Substitutions in an antibody Fv against the UPF0248 protein Ferp_1096

The target is UPF0248 protein Ferp_1096, from Archaeoglobales: MRKYSLRDLINKVIWHPELDRKKLEIRFIDRPEGVSAIRGDEIEEVGHKFVFAHVPIPYHRIVEVRYDGKVIWRKGEKVDLSRI
The starting template is an antibody Fv, with a heavy chain (H:) and a light chain (L:), each numbered sequentially: VH: DVQLQESGPSLVKPSQTLSLTCSVTGDSVENGLWSWIRKFPGNRLEYMGYVSQFGFTYYNPSLKSRISITRDTSKNQYYLDLNSVTTEDTATYYCANVLGDYWGQGTLVTVSA VL: DIVLTQSPATLSVTPGNSVSLSCRASQSVGTNLHWYQQKSHESPRLLIKARNRLESGIPSRFSGSGSGTDFTLSINSVETEDFGMYFCQQEYIKHLTFGGGTKLEIK

Here is the predicted structure of the unmutated complex.
């Protein structure tokens, strides 16, 4: 069974023809005070170590990914591409 | 270092299928998304579509009844098939990753009787 | 389709002068606009990603700006190696499209 990364999940949403990147939400720890979110249309590049938007967001700071309001991944879970 | 190389015929007759191969070295076609782009006489570029590491494809709607993009991970190659070509399909064909960092050298395909 | 309109179609410049190339999108693409250079007999080369992110190995005389529908590629002090075609490309939707190009030529 192939293991998928969070990068793979984000890239599936961005590039899959039936999915809409504007419905992707990435929630991350915004240092040092809390959690911020970006939408998929604010992503400039899905790098190997960072999701680049207005700032680089390292993958270890990402705590939750949602699609169309539904949580598709939380930190500590295995990435499951079938949820999307 | 990632390199892409197109191969295939330079001349195809109208109504036939244009088939091209992109050979990838320095990375696996199991990673990322892999595309075909063509440049017409007159310098117009057209994005044709891509195949993903996940198996899904995207095709330009203007081509989607005629186009197929597939991959073979054992050979580390991906392919373009364009059916029912006409002289309007004469172009230089490029393979490239979707991010646009790596391009093949391009191959001119002429569609002529 | 998102149509990208590049202007001017041809830009003649004396080396050493600065130029700006325009790309206008038919609808907002946010910052998801890329710039490519293509010299004669070469493949396209990515210069700038996401409106203003200069790719590795690209000279700093190149820069990009804009957002939404209006984008600019600037070349400060054009060098002879810069002549060729320039294309913008949007990545906002899966139906990726290119602009019609601007030919940069020696005056």
């Amino acid at each position: 069974m192939r293991k998928y990364s969070l990068r793979d999940l984000i890239n599936k949403v961005i590039w899959h023809p039936e999915l809409d990147r504007k419905k992707l939400e990435i929630r991350f720890i915004d240092r040092p005070e809390g959690v911020s979110a970006i939408r998929g249309d604010e992503i400039e590049e899905v790098g190997h170590k960072f999701v680049f938007a207005h700032v680089p967001i390292p993958y270890h700071r990402i705590v939750e990914v949602r699609y169309d309001g539904k949580v598709i991944w939380r930190k500590g879970e295995k990435v499951d591409l079938s949820r999307i | 270092d990632v390199q892409l190389q197109e191969s295939g015929p330079s001349l195809v007759k109208p109504s036939q299928t244009l088939s091209l191969t992109c050979s990838v070295t320095g990375d696996s076609v199991e990673n990322g998304l892999w595309s075909w782009i063509r440049k017409f006489p007159g310098n117009r570029l057209e994005y044709m579509g891509y195949v993903s590491q996940f198996g899904f494809t995207y095709y330009n709607p203007s081509l989607k009844s005629r186009i197929s993009i597939t991959r073979d991970t054992s050979k580390n190659q991906y392919y373009l098939d364009l059916n029912s070509v006409t002289t309007e399909d004469t172009a230089t064909y490029y393979c490239a990753n979707v991010l646009g960092d790596y391009w093949g050298q391009g191959t001119l395909v002429t569609v002529s009787a | 389709d998102i149509v990208l309109t590049q202007s001017p179609a041809t830009l003649s410049v004396t080396p050493g002068n600065s130029v700006s190339l325009s790309c206008r999108a038919s609808q907002s693409v946010g910052t998801n606009l890329h710039w490519y250079q293509q010299k004669s007999h070469e493949s396209p080369r990515l210069l700038i990603k996401a409106r203003n992110r200069l790719e590795s190995g690209i000279p700093s005389r190149f820069s990009g700006s804009g957002s939404g529908t209006d984008f600019t590629l600037s070349i400060n002090s054009v060098e002879t190696e810069d002549f060729g075609m320039y294309f913008c490309q949007q990545e906002y939707i899966k139906h990726l499209t290119f602009g019609g190009g601007t030919k940069l030529e020696i005056k």
Every shift in binding described here was predicted, not measured, and the structures are computed models too.

The first design carried one substitution, H:Phe56→Tyr, in CDR-H2. In the template, H:Phe56 packed against the target's Trp15, His16 and Pro17. The design was less likely to bind, by the model, so the template stayed as it was. H:Tyr56 kept all three neighbors and added Lys12, while nearby H:Phe54 lost its own contact with Lys12. Tyrosine adds a polar hydroxyl to a largely greasy contact, which may be why the extra neighbor brought no gain.

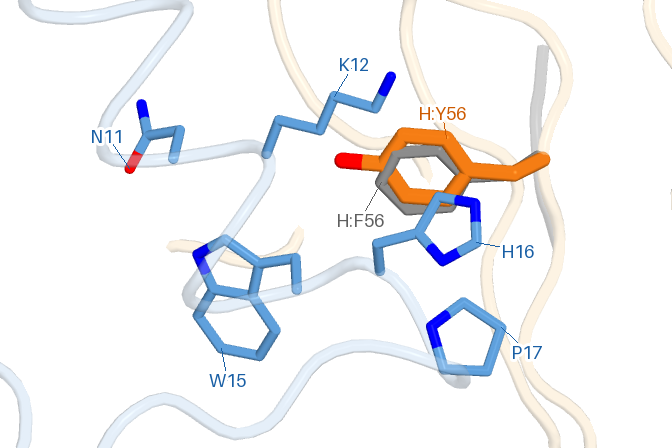
H:Phe56→Tyr beside the target's Trp15, His16 and Pro17, with the old side chain in gray, the new one in orange and target residues in blue. Dashes in these pictures mark polar contacts in a single prediction; the discussion ignores those that don't recur across predictions.

The second design combined H:Leu33→Met in CDR-H1 with H:Gln53→Asn in CDR-H2. H:Leu33 had packed against the target's Trp15, and H:Gln53 had hydrogen-bonded to Asp8. Together the two substitutions made binding less likely, by the model, and the template was kept. H:Met33 still covered Trp15 and also reached Asn11, but H:Asn53 only grazed Arg2 and Asp8. Asparagine is one carbon shorter than glutamine, so the lost hydrogen bond may have mattered, though the pair cannot be separated.

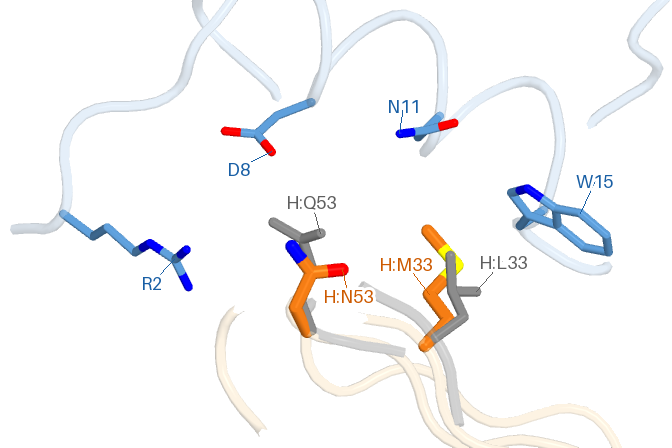
H:Leu33→Met and H:Gln53→Asn, near the target's Asp8, Asn11 and Trp15.

Next came H:Tyr50→Asn in CDR-H2. H:Tyr50 had done two jobs at the target's Trp15: its ring packed there, and its side chain hydrogen-bonded to the Trp15 backbone. This design was much less likely to bind, by the model, and was set aside. H:Asn50 made only slight contact with Trp15. Elsewhere, H:Leu33 picked up Asn11, while the salt bridge between L:Glu91 and the target's Arg21 disappeared. A small polar side chain probably cannot replace a large aromatic one against tryptophan.

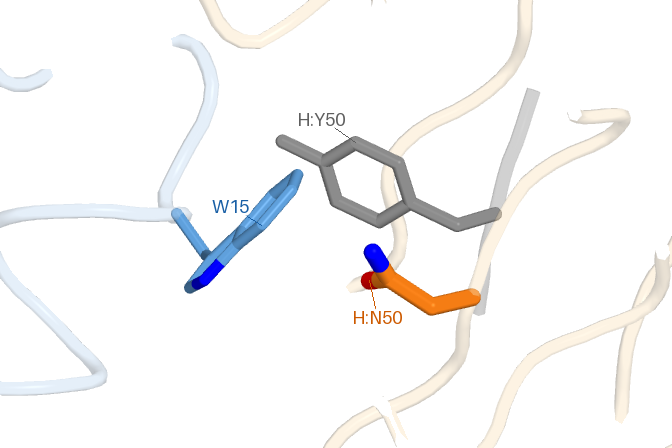
H:Tyr50→Asn at the target's Trp15.

The fourth design paired H:Gln53→His with H:Phe56→Asp, both in CDR-H2. The old residues were the hydrogen-bonding partner of Asp8 and the aromatic contact with Trp15, His16 and Pro17. It was much less likely to bind, by the model, and the template did not change. H:His53 packed on Asn11 instead of bonding to Asp8. H:Asp56 formed a salt bridge with Lys12 but kept only His16 of its former neighbors, and the L:Glu91 salt bridge with Arg21 was lost again. One new charge pair probably did not make up for the missing aromatic surface, although the histidine may share the blame.

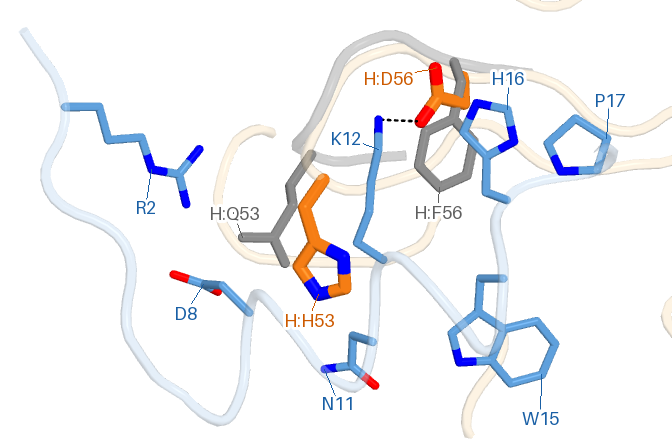
H:Gln53→His and H:Phe56→Asp, near the target's Asp8, Asn11, Lys12, Trp15 and His16.

Attention then moved to CDR-L1, with L:Gly30→Arg and L:Asn32→Ile made together. L:Gly30 had no steady contact with the target, and L:Asn32 sat loosely near Arg21, Asp41, Ile43 and Glu44. The design was more likely to bind, by the model, and both substitutions were carried forward in a new template. The L:Arg30 side chain packed on Asp41 and hydrogen-bonded to its backbone, while L:Ile32 stayed in loose contact. A positive side chain beside an acidic residue is a plausible source of the gain, but the isoleucine was never tested apart from it.

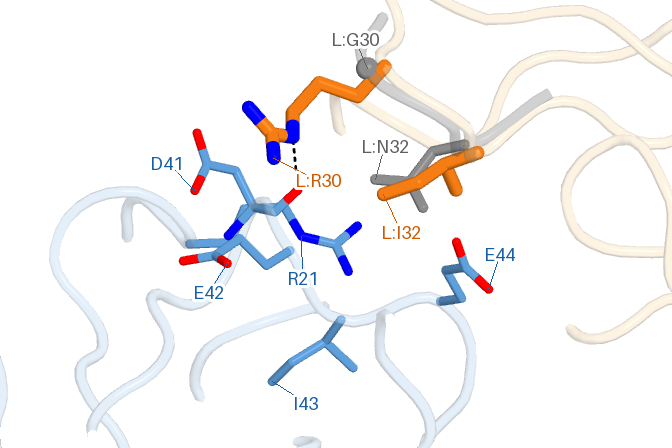
L:Gly30→Arg and L:Asn32→Ile, near the target's Arg21, Asp41, Ile43 and Glu44.

H:Val29→Ile, in CDR-H1, was tried on this new template. H:Val29 had no steady contact with the target. The model rated the design about as likely to bind as before, and the template stayed. H:Ile29 made no steady contact either. Adding one carbon to a greasy side chain away from the interface would be expected to change little.

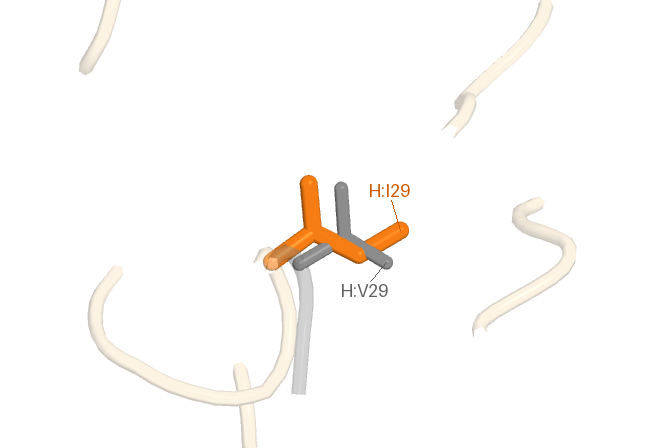
H:Val29→Ile, with no target residue close enough to be drawn.

The following design changed CDR-L3 with L:Glu91→Leu. L:Glu91 packed on the target's Trp15, and its backbone hydrogen-bonded to Arg21. With leucine there, the design was more likely to bind, by the model, and it became the template. L:Leu91 kept the Trp15 contact but lost the backbone hydrogen bond. Around it, H:Leu99 gained contact with Glu45 and L:Tyr92 with Arg21. An uncharged, greasy side chain probably suits the face of a tryptophan better than a glutamate does.

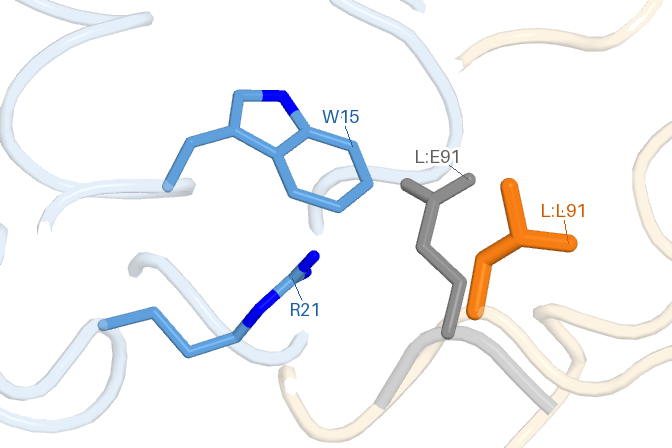
L:Glu91→Leu between the target's Trp15 and Arg21.

H:Leu33→Phe and L:Tyr92→Leu were then combined. H:Leu33 packed on the target's Trp15, and L:Tyr92 on Arg21 and Asp41. Binding was about equally likely, by the model, so the template was kept. H:Phe33 covered Trp15 and Asn11, and L:Leu92 held both of the tyrosine's neighbors. Some contacts were gained, including a salt bridge from L:Arg30 to Glu42, and others were lost, including that of L:Leu91 with Trp15. Both new side chains are greasy enough to keep similar packing, which fits the flat result.

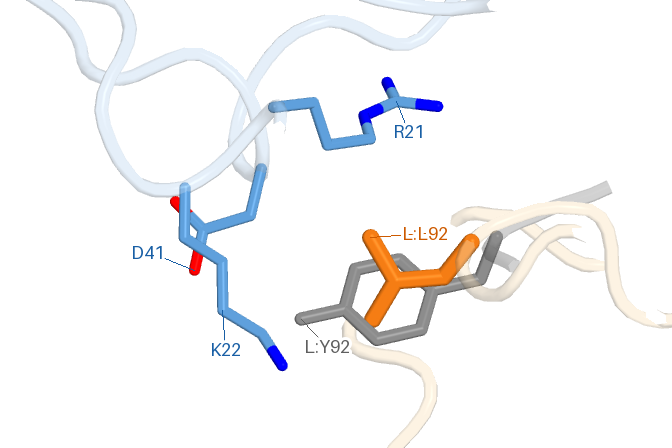
L:Tyr92→Leu, near the target's Arg21 and Asp41.

Position H:50 came up again, this time as H:Tyr50→Glu. The tyrosine still packed on Trp15 and hydrogen-bonded to its backbone. The design was much less likely to bind, by the model, and was not adopted. H:Glu50 scarcely met Trp15; L:Arg53 gained packing on Glu45, and H:Leu99 lost its own contact there. As with asparagine, the aromatic ring was gone, and here a negative charge took its place.

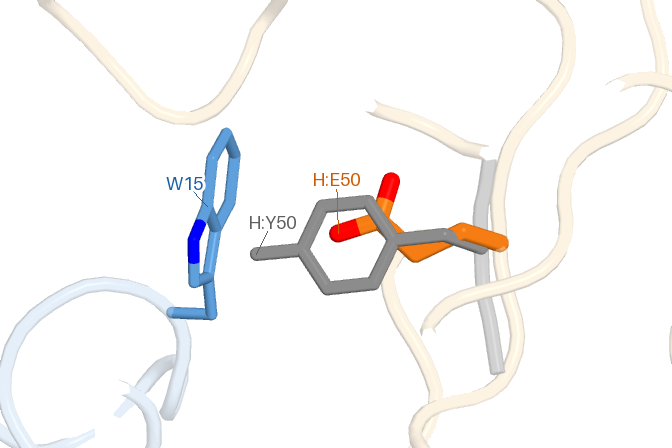
H:Tyr50→Glu at the target's Trp15.

L:Tyr92→Trp tested a larger aromatic residue in CDR-L3, where the tyrosine packed on the target's Arg21 and Asp41. The model saw no real difference in the likelihood of binding, and the template remained. L:Trp92 kept both neighbors and added Lys22. Meanwhile L:Arg30 lost its packing on Asp41, and L:Lys94 lost a hydrogen bond to the Ile14 backbone. The wider reach may have been offset by these losses.

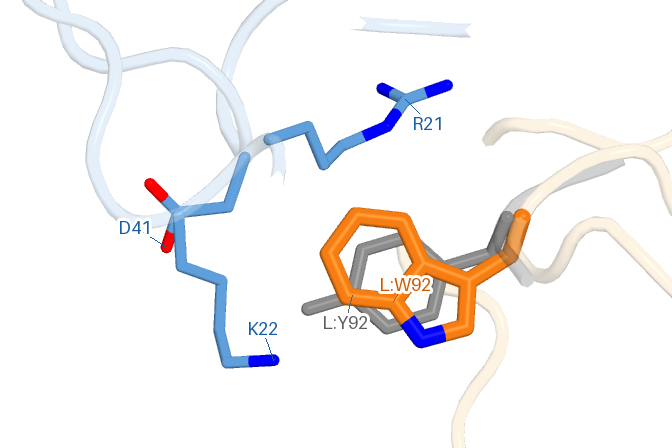
L:Tyr92→Trp, near the target's Arg21, Lys22 and Asp41.

The next design joined H:Gln53→Thr with L:Tyr92→Asp. The glutamine hydrogen-bonded to the target's Asp8, and the tyrosine packed on Arg21 and Asp41. This pair was much less likely to bind, by the model, and was dropped. H:Thr53 only brushed Arg2, and L:Asp92 only brushed Arg21; H:Leu99 and L:Lys49 both lost packing on Glu45. A short acidic side chain near the acidic Asp41 is a likely problem, but the threonine could also have contributed.

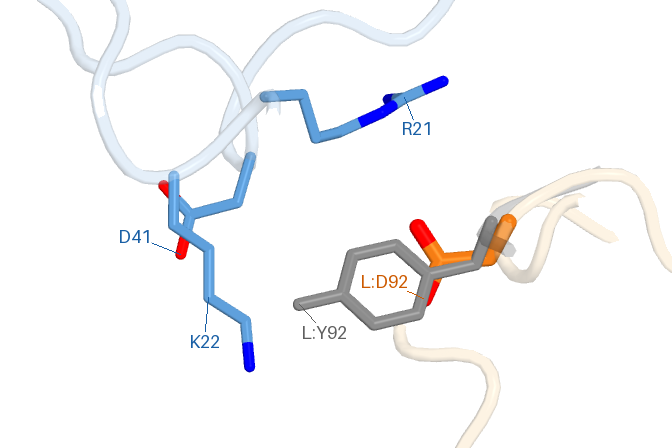
L:Tyr92→Asp, near the target's Arg21 and Asp41.

H:Glu30→Asp was then paired with L:Tyr92→Gln. H:Glu30, in CDR-H1, held the target's Arg2 through a backbone hydrogen bond and a salt bridge, while L:Tyr92 packed on Arg21 and Asp41. The design was no more and no less likely to bind, by the model, so the template stood. H:Asp30 kept both links to Arg2. The L:Gln92 side chain packed on Asp41 and hydrogen-bonded to its backbone. Aspartate carries the same charge as glutamate, which probably explains why the Arg2 links survived.

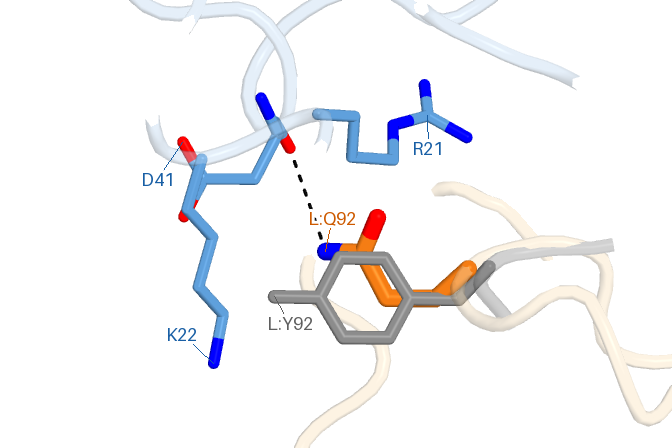
L:Tyr92→Gln, near the target's Arg21 and Asp41.

H:Phe56→Tyr returned, now together with L:Tyr92→Leu. In the current template H:Phe56 touched the target's Lys12, Trp15, His16 and Pro17, and L:Tyr92 touched Arg21 and Asp41. By the model, binding was about as likely as with the template, which was kept. Both new side chains held all the neighbors of the old ones. Even so, H:Gln53 lost its hydrogen bond to Asp8, H:Phe54 its contact with Lys12, and L:Leu91 its contact with Trp15. The contacts do not show why these losses cost so little.

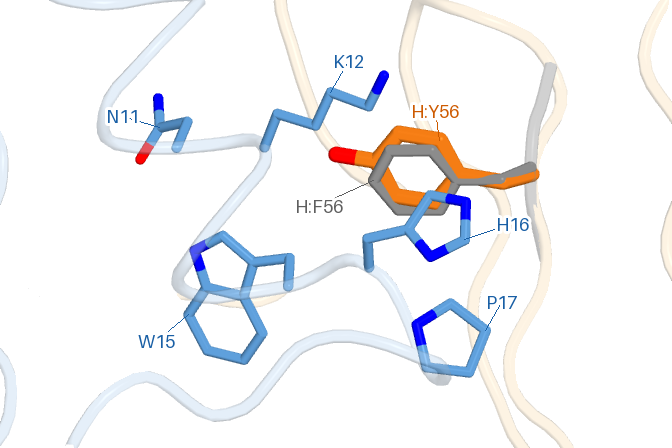
H:Phe56→Tyr, near the target's Lys12, Trp15, His16 and Pro17.

The same H:Phe56→Tyr was next combined with L:Arg30→Ser. H:Phe56 had the four neighbors just listed, and L:Arg30 packed on Asp41 and formed a salt bridge with it. Again the model found binding about equally likely, and nothing was carried forward. H:Tyr56 lost Pro17, and H:Phe54 exchanged Lys12 for Arg2. The L:Ser30 side chain hydrogen-bonded to the Asp41 backbone, a polar link that may partly replace the lost charge pair.

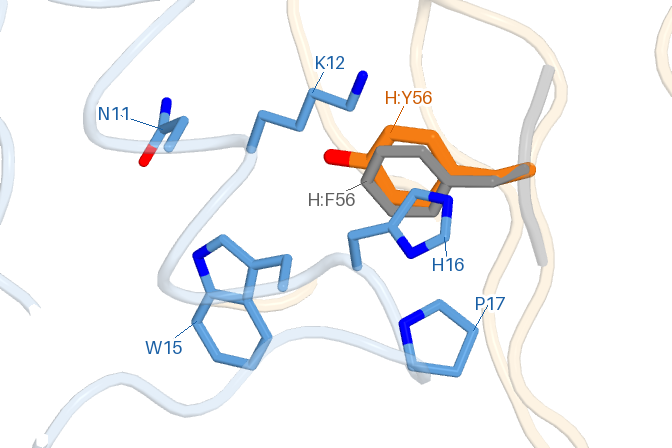
H:Phe56→Tyr, near the target's Lys12, Trp15 and His16.

Two tyrosines then entered CDR-L1 as L:Arg30→Tyr and L:Ile32→Tyr. L:Arg30 had its salt bridge with the target's Asp41, and L:Ile32 packed on Glu44. The design was much less likely to bind, by the model, and the template was retained. L:Tyr30 hardly met Asp41. L:Tyr32 gained many contacts: packing on Arg21 and Ile43, and side-chain hydrogen bonds to Arg21 and to the backbones of Gly40, Asp41 and Ile43. Nearby, L:Thr31 lost its hydrogen bond to Glu44, and H:Leu99 and L:Lys49 lost their packing on Glu45. Losing the arginine's charge is not a sufficient explanation, since serine there came with no drop; perhaps the bulk of two tyrosines disturbed their surroundings.

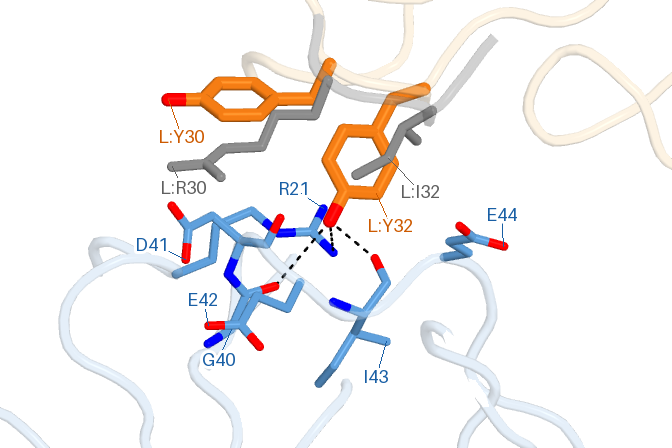
L:Arg30→Tyr and L:Ile32→Tyr, near the target's Arg21, Asp41, Ile43 and Glu44.

H:Phe56→Leu was joined to L:Arg53→Tyr in CDR-L2. L:Arg53 formed salt bridges with the target's Glu44 and Glu45 and packed on Phe52, while H:Phe56 packed on Lys12, Trp15, His16 and Pro17. This design was much less likely to bind, by the model, and was rejected. H:Leu56 kept only His16 and Pro17, and L:Tyr53 kept only a hydrogen bond to Glu44. L:Arg51 gained a salt bridge with Glu44, but H:Glu30 lost its backbone hydrogen bond to Arg2, and packing on Glu45 by H:Leu99 and L:Lys49 was lost. A missing aromatic ring and a missing positive charge are both plausible causes, and the pair does not separate them.

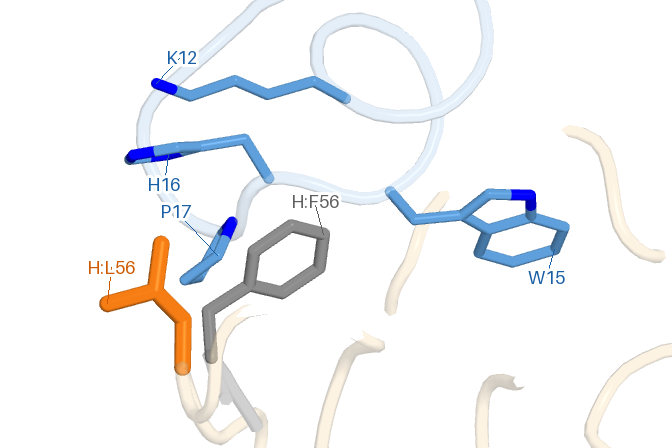
H:Phe56→Leu, near the target's Lys12, Trp15, His16 and Pro17.

In the last design, H:Phe54→Leu accompanied L:Tyr92→Arg. H:Phe54, in CDR-H2, packed on the target's Tyr4, Asp8, Lys12 and Leu81, and L:Tyr92 on Arg21 and Asp41. Binding was about as likely as before, by the model, and the template did not change. H:Leu54 kept all four neighbors. L:Arg92 formed a salt bridge with Asp41 as L:Arg30 lost its own, so one positive charge seems to have stood in for another.

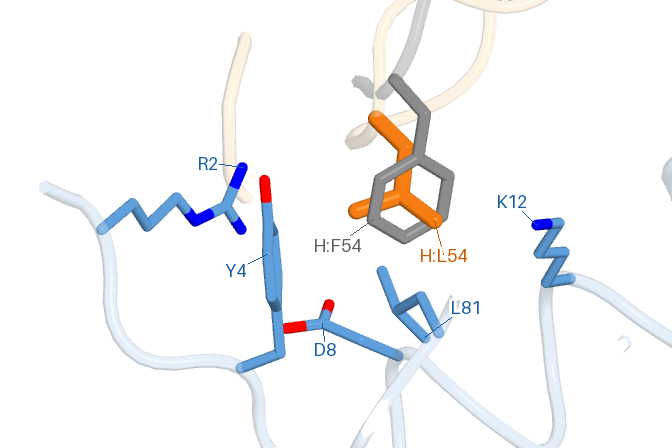
H:Phe54→Leu, near the target's Tyr4, Asp8, Lys12 and Leu81.

The best design overall was therefore the template with L:Gly30→Arg, L:Asn32→Ile and L:Glu91→Leu, predicted more likely to bind than the starting Fv: VH: DVQLQESGPSLVKPSQTLSLTCSVTGDSVENGLWSWIRKFPGNRLEYMGYVSQFGFTYYNPSLKSRISITRDTSKNQYYLDLNSVTTEDTATYYCANVLGDYWGQGTLVTVSA VL: DIVLTQSPATLSVTPGNSVSLSCRASQSVRTILHWYQQKSHESPRLLIKARNRLESGIPSRFSGSGSGTDFTLSINSVETEDFGMYFCQQLYIKHLTFGGGTKLEIK

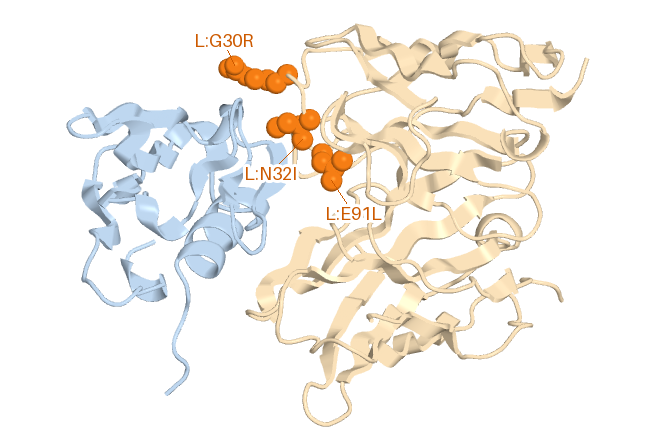
The whole final complex, with the target in pale blue, the binder in pale orange and the side chains that differ from the start as orange spheres.

What the predictions favor is a binder built around the target's Trp15. H:50 is the clearest position: tyrosine packs there and hydrogen-bonds to the backbone, and both asparagine and glutamate, each tried alone, brought large predicted losses. At L:91, a greasy leucine was favored over glutamate. H:33 also covers Trp15, and phenylalanine was tolerated there in combination. H:56 appears to want an aromatic side chain across Trp15, His16 and Pro17. Phenylalanine is the safest choice, since tyrosine was worse alone but neutral in two later pairs, while aspartate and leucine appeared only in pairs that fell sharply.

The target's acidic patch, Asp41, Glu44 and Glu45, seems to favor positive or neutral polar partners. Arginine at L:30 came in with a predicted gain, shared with L:Ile32, though serine was later tolerated in a pair. Arginine at L:53 is worth keeping, because its only replacement was in a pair that did much worse. L:92 is forgiving: leucine, tryptophan, glutamine and arginine all left the prediction about level, and only aspartate accompanied a large drop. At the other edge, a negative side chain at H:30 suits Arg2, and a greasy one at H:54 suits the surface around Tyr4 and Leu81. Glutamine at H:53 is a cautious choice for Asp8, since asparagine, histidine and threonine all appeared in weaker designs, but never alone. The main things to avoid are small or charged side chains facing Trp15, new acids near Asp41, and the assumption that more contacts must mean better predicted binding.